Biochemist: The target is a helix-turn-helix transcriptional regulator from Actinomycetes: MAVLRSQLGLSIKDLAGVAGVSERRAHAWLAGTGHPSPAAVARLDTAHRTFQQQLRERLTVLLRSRTRPVVLSVAGEDEVAQVAALAVVLELRGIPYRLQDTTTA

The starting antibody Fv, numbered sequentially along each chain, is: VH: QVQLQQPGTELVNPGASLKMSCKTSGYTFTDYWIHWVKQTPGQGLEWIGAIYHDEDDTSYSQKFKGKATLTTDTSSSTAYMQLSSLTSEDSAVYYCARGDHDYMDYWGQGTSVTVSS VL: QIVLTQSPSSLAVSVGEKVTLSCKSSQSLHDKKLGQNLLAWYQQKSGRSPKLLLHWASTRQSGVPDRFTGSGSGTDFTLTISSVKAEDLAVYYCQQGYSKPLTFGGGTKLEIK

Backbone model:
Amino acid sequence: MAVLRSQLGLSIKDLAGVAGVSERRAHAWLAGTGHPSPAAVARLDTAHRTFQQQLRERLTVLLRSRTRPVVLSVAGEDEVAQVAALAVVLELRGIPYRLQDTTTA
Amino acid sequence: QVQLQQPGTELVNPGASLKMSCKTSGYTFTDYWIHWVKQTPGQGLEWIGAIYHDEDDTSYSQKFKGKATLTTDTSSSTAYMQLSSLTSEDSAVYYCARGDHDYMDYWGQGTSVTVSS
Amino acid sequence: QIVLTQSPSSLAVSVGEKVTLSCKSSQSLHDKKLGQNLLAWYQQKSGRSPKLLLHWASTRQSGVPDRFTGSGSGTDFTLTISSVKAEDLAVYYCQQGYSKPLTFGGGTKLEIK
């Protein structure tokens, strides 16, 4: 549970919303005093697949664009996971990029 | 087989309270929300609220706060809704339904409540 | 709260015809984390409880015939019955699950000529 939450960049509130449960239940899961129902697991799996699809779509757009360096914007913790994955791919392909933090408020 | 059983008809006096049951079977009661929905002719379907597991995990439509109280008995896989201070405006069919957070996949047959004038 | 407007309010069709029912939301029902539009469709026959046909706009419930399909995104959603049967006589409701309170559309009454 903690690994999946970290990979998707979810707050506890967002984890609860995605899983379709209360924040109290989400806290219990992270504390090890409970487990998600099959319905909650299916919702979390859906969110994981959506994350991977969004990542592939962003990568396709970045690879078709000729603009360099690629600017990867971070707008809060829920985007950090996608930006990190994109940066790895860009480095492996030798494509110049830079990071830009837009969450300074 | 998922089933939600509700009493068919309740006749009650104005000003009284009514506690109606929703007895479930065929699934793990604590894995799903129980939603409550009011249906009147001409006003359609109105969401009252939902309960997950017990009273600590409840959500109410603002319109029904103070009118409806949701409780459960997990040992008997039964959900309850209590309606207080009944008036003729509370005459309706009341459904319980199992679901996840955002939709309801199995419904009871409904309790028809008539508040006598 | 989110308002759902269904159209038409009623219609009459012959058996075998294609039917398209509209549900429009006062705001987007798209959940970015789930990648789903949180809209459900229900069928209610006279004297019976509602029956779930579709959730997340287009996901058909087990046991629901293939002639029922859902489409749309954001604010505009459609339920299509590709070839109406006599047993499809019912009122059809849409319902949003995006924000509390959960809300329903006013319904579309489908009649058979």

Structural biologist: All structures and effects on binding here come from a predictive model, not from laboratory measurement.

Biochemist: What happens in the first round, with heavy-chain H101Y + light-chain L34G?

Structural biologist: His101 rests on target Gly20, while Leu34 packs against target Arg43 and hydrogen-bonds through its backbone to Thr50. The pair is predicted to be severely damaging. No reliable pose emerges. Glycine may sacrifice packing and loosen the loop, or tyrosine may crowd the target.

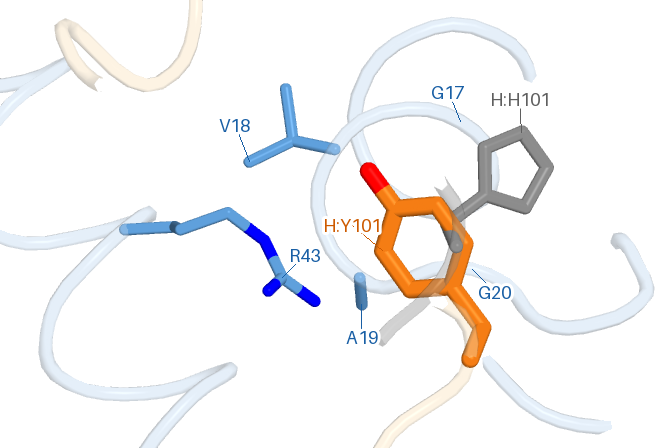
Heavy-chain H101Y near target Gly20 and Arg43, with the old side chain gray, the new one orange and target residues blue. In every panel, a dashed line is a polar contact in that particular model; a bond that most other predictions lack is treated as absent in the text.

Biochemist: How about light-chain D31N + K33N?

Structural biologist: Asp31 has no steady contact; Lys33 lies against target Leu10 and Val18 and forms a salt bridge with Asp78. These swaps are predicted to be tolerated, without displacing the starting design. Asn33 keeps the packing, and light-chain Lys32 takes over the bridge, perhaps compensating.

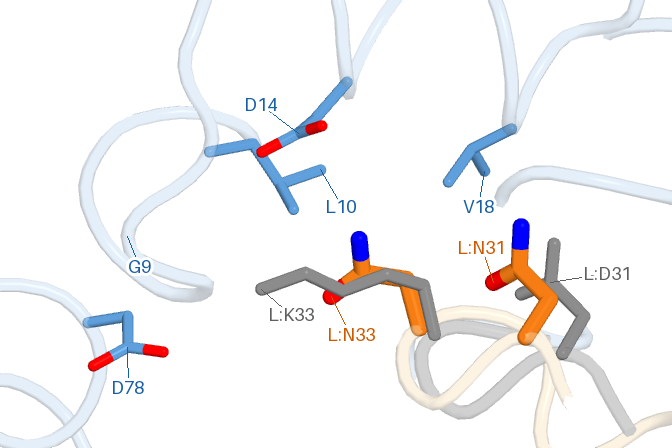
Light-chain D31N + K33N near target Leu10, Val18 and Asp78.

Biochemist: And heavy-chain D102L + light-chain W56E?

Structural biologist: Asp102 pairs with target Arg43, and Trp56 packs on Arg43 and Thr46. This too is predicted to be tolerated, and the start remains the running best. The roles trade places: Leu102 packs on Arg43 while Glu56 supplies the salt bridge. That arginine seems to accept its acidic partner from either chain.

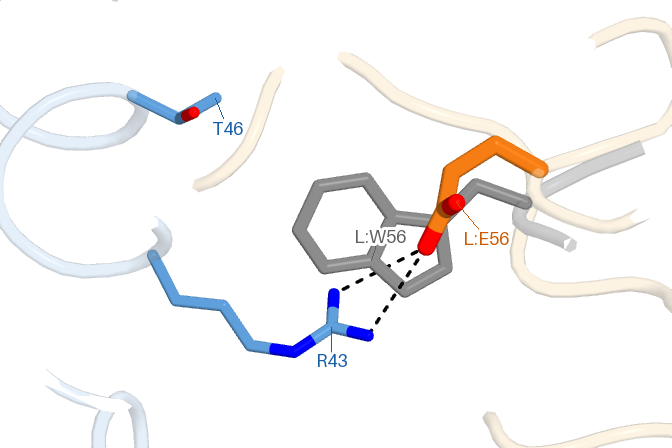
Light-chain W56E beside target Arg43 and Thr46.

Biochemist: What about heavy-chain D56E + light-chain L34E?

Structural biologist: Asp56 only grazes target Arg24; Leu34 contacts target Arg43 and Thr50. Severe damage is predicted, with no dependable pose. Since the first swap conserves charge, I suspect the second, which puts a carboxylate where a hydrophobic side chain packed.

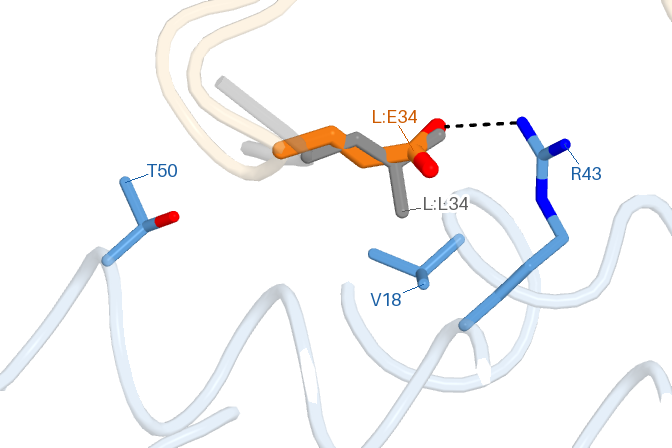
Light-chain L34E among target Val18, Arg43 and Thr50.

Biochemist: Next is heavy-chain Y52F + D100T + H101L.

Structural biologist: Tyr52 packs against target Val21 and Arg25, Asp100 bridges to target Arg43, and His101 covers target Gly20. The trio is predicted to be advantageous and becomes the running best. Phe52 adds contact with target Ser22, Thr100 packs on and hydrogen-bonds to Arg43, and Leu101 stays on Gly20. Heavy-chain Asp31 also gains a salt bridge to Arg25. Less polar side chains may be easier to bury here, though no single swap can take credit.

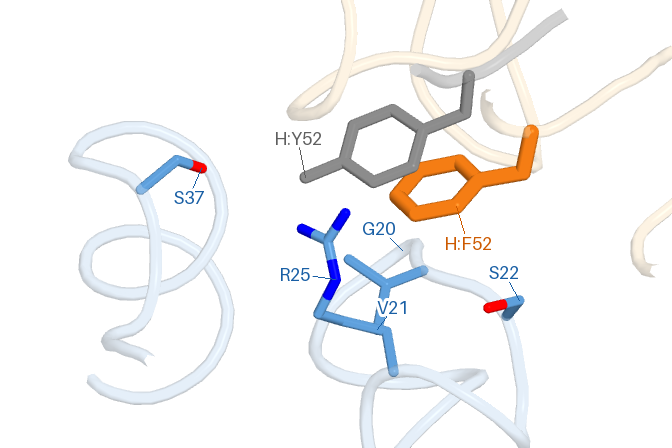
Heavy-chain Y52F against target Val21, Ser22 and Arg25.

Biochemist: From there, what does heavy-chain D31N + D57R do?

Structural biologist: Asp31 holds that bridge to target Arg25 and touches Ser37; Asp57 lies against target Ser22 and Arg24. The combination is predicted to be severely damaging. The model cannot place the antibody confidently, plausibly because two acids disappear and a positive charge arrives beside the target's arginines.

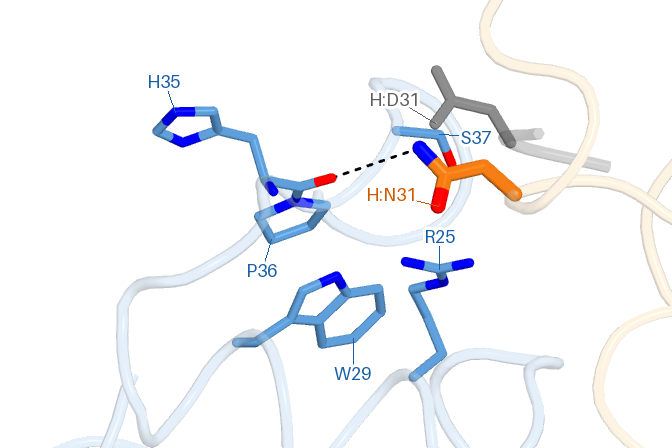
Heavy-chain D31N near target Arg25 and Ser37.

Biochemist: And heavy-chain Y32W + L101I?

Structural biologist: Tyr32 sits on target Ala39, and Leu101 on target Gly20. Together they are predicted to be advantageous, so both join the running best. The new side chains keep the same partners, leaving the gain unexplained by contacts. A broader ring or differently branched side chain may fit these small residues better.

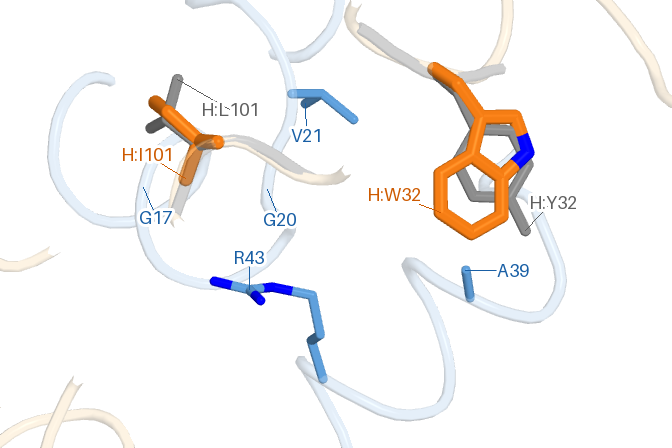
Heavy-chain Y32W + L101I near target Ala39 and Gly20.

Biochemist: How does heavy-chain D31Y + I101P fare?

Structural biologist: Asp31 contacts target Arg25 and Ser37, and Ile101 covers target Gly20. This round is predicted to be damaging. Packing on Ser37 and Gly20 survives, but the Arg25 salt bridge goes, as does heavy-chain Thr100's hydrogen bond to target Arg43. Contacts gained elsewhere apparently cannot compensate, and proline may also distort the loop.

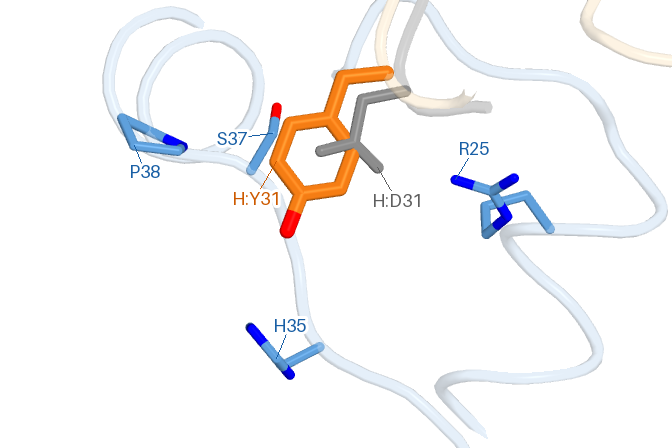
Heavy-chain D31Y beside target Arg25 and Ser37.

Biochemist: Then heavy-chain I101D + light-chain G35P?

Structural biologist: Ile101 packs on target Gly20, while Gly35 just brushes target Thr50. The prediction is severe damage. Pro35 packs on Thr50, but Asp101 only skims the Gly20 region, and polar contacts with target Arg24, Arg43 and Gln54 vanish. Aspartate probably suits this uncharged patch poorly, and proline may strain the light-chain loop.

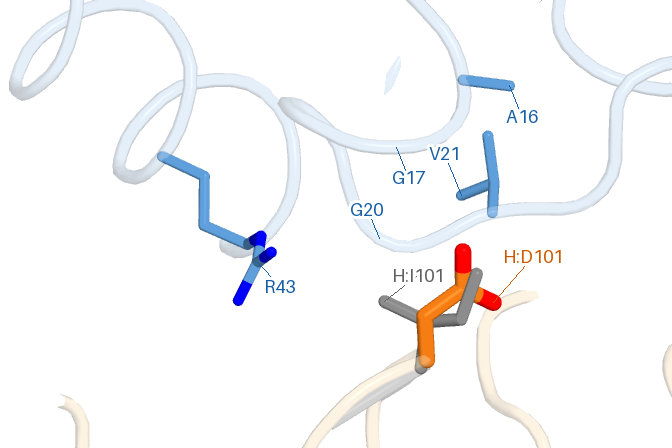
Heavy-chain I101D near target Ala16, Gly17, Gly20 and Val21.

Biochemist: What of heavy-chain D56Q + Y103D with light-chain K33E?

Structural biologist: Asp56 now forms a salt bridge with target Arg24, Tyr103 hardly reaches target Arg43, and Lys33 lies on target Leu10 and Val18. These are predicted to be severely damaging, leaving no credible pose. Losing the bridge could matter, as could repulsion between Glu33 and target Asp14 or Asp78.

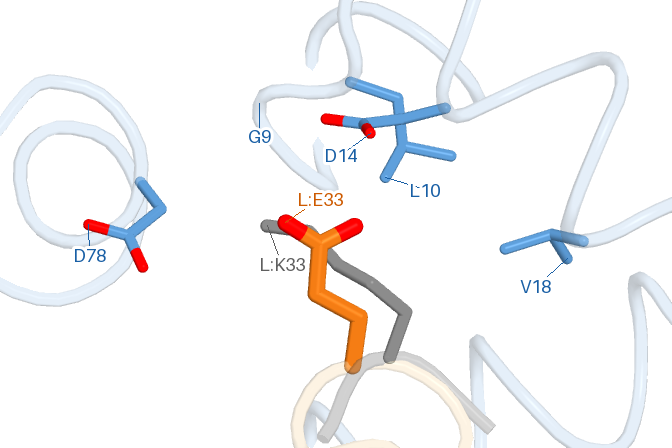
Light-chain K33E, laid onto the earlier design's pose, near target Leu10, Asp14, Val18 and Asp78.

Biochemist: And heavy-chain T100D + I101D?

Structural biologist: Thr100 hydrogen-bonds to target Arg43, and Ile101 rests on target Gly20. The pair is predicted to be damaging. Asp100 restores the original salt bridge and both aspartates pack on Gly20, so contacts alone don't explain it. With heavy-chain Asp102, three consecutive acids may be costly to strip of water.

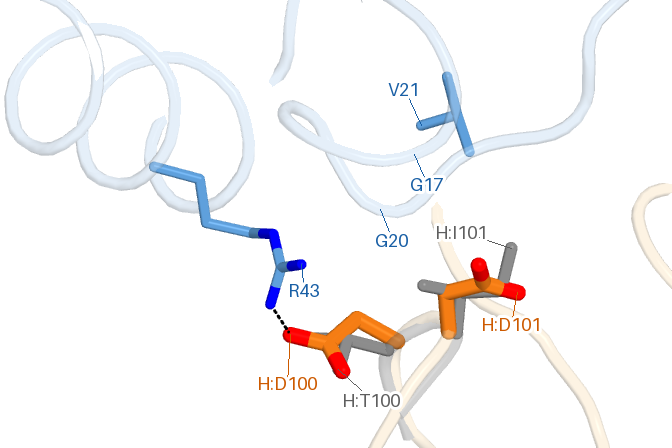
Heavy-chain T100D + I101D beside target Gly20 and Arg43.

Biochemist: What follows from heavy-chain W33N + F52R?

Structural biologist: Trp33 hydrogen-bonds to the backbone of target Gly20, both rings pack on target Val21 and Ser22, and Phe52 also reaches target Arg25. Replacing them is predicted to be severely damaging. Asn33 has no steady contact, while Arg52 bonds to the Gly20 backbone but sits close to Arg25. Lost aromatic packing and charge repulsion probably both contribute.

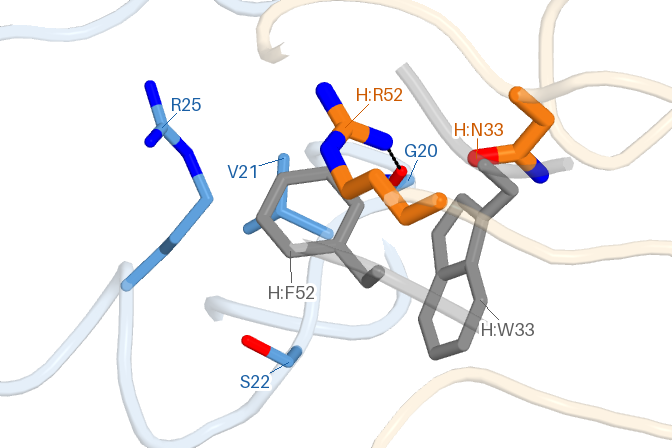
Heavy-chain W33N + F52R facing target Gly20, Val21, Ser22 and Arg25.

Biochemist: How about heavy-chain D57Y with light-chain K32S + K33Y?

Structural biologist: Asp57 hydrogen-bonds to target Ser22 and packs on Arg24. Lys32's backbone bonds to target Gln54, and Lys33 contacts target Leu10 and Val18. Severe damage is predicted, and no convincing pose forms. Tyrosine may be too bulky at either site, and removing both lysines leaves neither to pair with target Asp78.

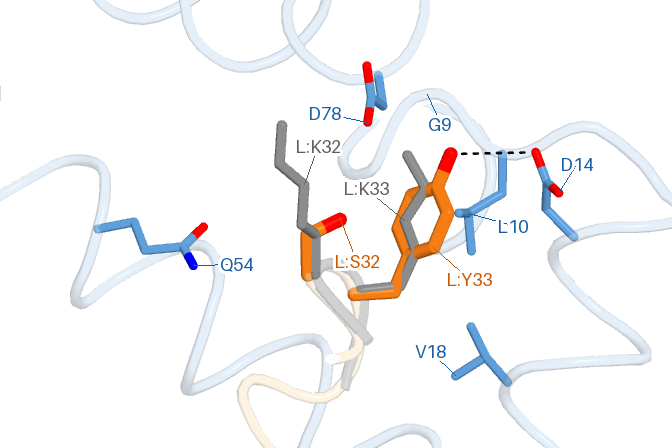
Light-chain K32S + K33Y near target Leu10, Val18, Gln54 and Asp78.

Biochemist: And heavy-chain F52T + D102Q with light-chain L34W?

Structural biologist: Phe52 covers target Val21, Ser22 and Arg25; Asp102 bridges to target Arg43; Leu34 contacts target Val18, Arg43 and Thr50. The set is predicted to be severely damaging, again without a trustworthy pose. A ring is lost, Arg43's acidic partner goes unreplaced, and tryptophan may overfill leucine's space; any could be responsible.

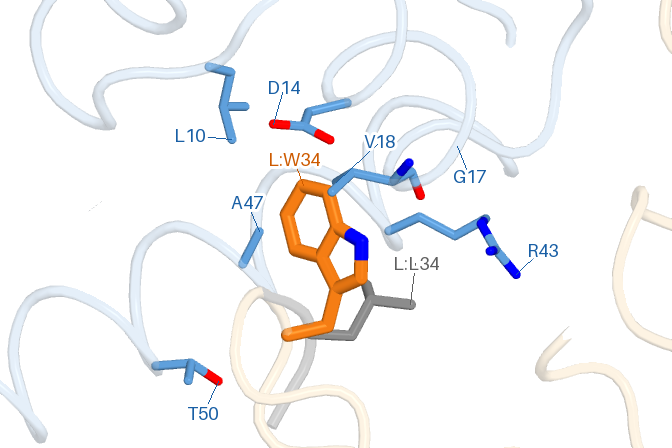
Light-chain L34W, laid onto the earlier design's pose, among target Val18, Arg43 and Thr50.

Biochemist: What about heavy-chain F52H + light-chain W56S?

Structural biologist: Phe52 spans target Val21, Ser22 and Arg25, and Trp56 leans on target Arg43. These swaps are predicted to be severely damaging. His52 keeps only Arg25, and Ser56 has no steady contact. Losing Trp56 was tolerated when leucine took over its packing, so uncompensated loss of packing at both sites is a likely cause.

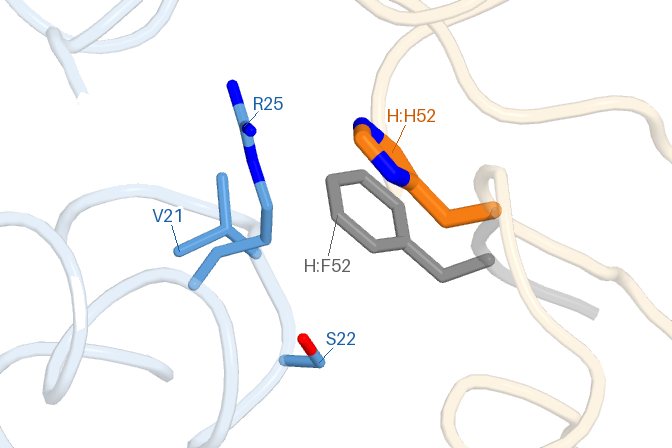
Heavy-chain F52H near target Val21, Ser22 and Arg25.

Biochemist: Which design comes out best overall?

Structural biologist: The one with heavy-chain Y32W + Y52F + D100T + H101I and the original light chain. It is predicted to improve on the start, with moderate confidence in the interface: VH: QVQLQQPGTELVNPGASLKMSCKTSGYTFTDWWIHWVKQTPGQGLEWIGAIFHDEDDTSYSQKFKGKATLTTDTSSSTAYMQLSSLTSEDSAVYYCARGTIDYMDYWGQGTSVTVSS VL: QIVLTQSPSSLAVSVGEKVTLSCKSSQSLHDKKLGQNLLAWYQQKSGRSPKLLLHWASTRQSGVPDRFTGSGSGTDFTLTISSVKAEDLAVYYCQQGYSKPLTFGGGTKLEIK

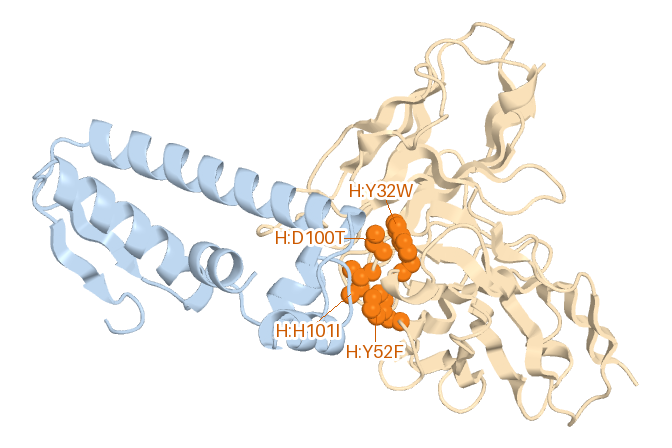
The final complex, target pale blue and binder pale orange, with side chains that differ from the start as orange spheres.

Biochemist: So what does this target want from a binder?

Structural biologist: The predictions favor hydrophobic cover for its small residues: heavy-chain Trp33 and Phe52 over target Gly20 to Ser22, Ile101 on Gly20, and Trp32 on Ala39. They favor acids at heavy-chain 31, 54, 56 and 57, around target Arg24 and Arg25. Target Arg43 appears to want both an acid and packing, supplied by heavy-chain Asp102 and Thr100 with light-chain Trp56 and Leu34. Light-chain Lys32 and Lys33 extend the interface to target Gln54, Leu10 and Val18.

They disfavor positive charge near the arginines, aspartate or proline at heavy-chain 101, shrinking the rings at heavy-chain 33 and 52, and replacing light-chain Leu34. Every round combined swaps, so each single-position preference remains an inference.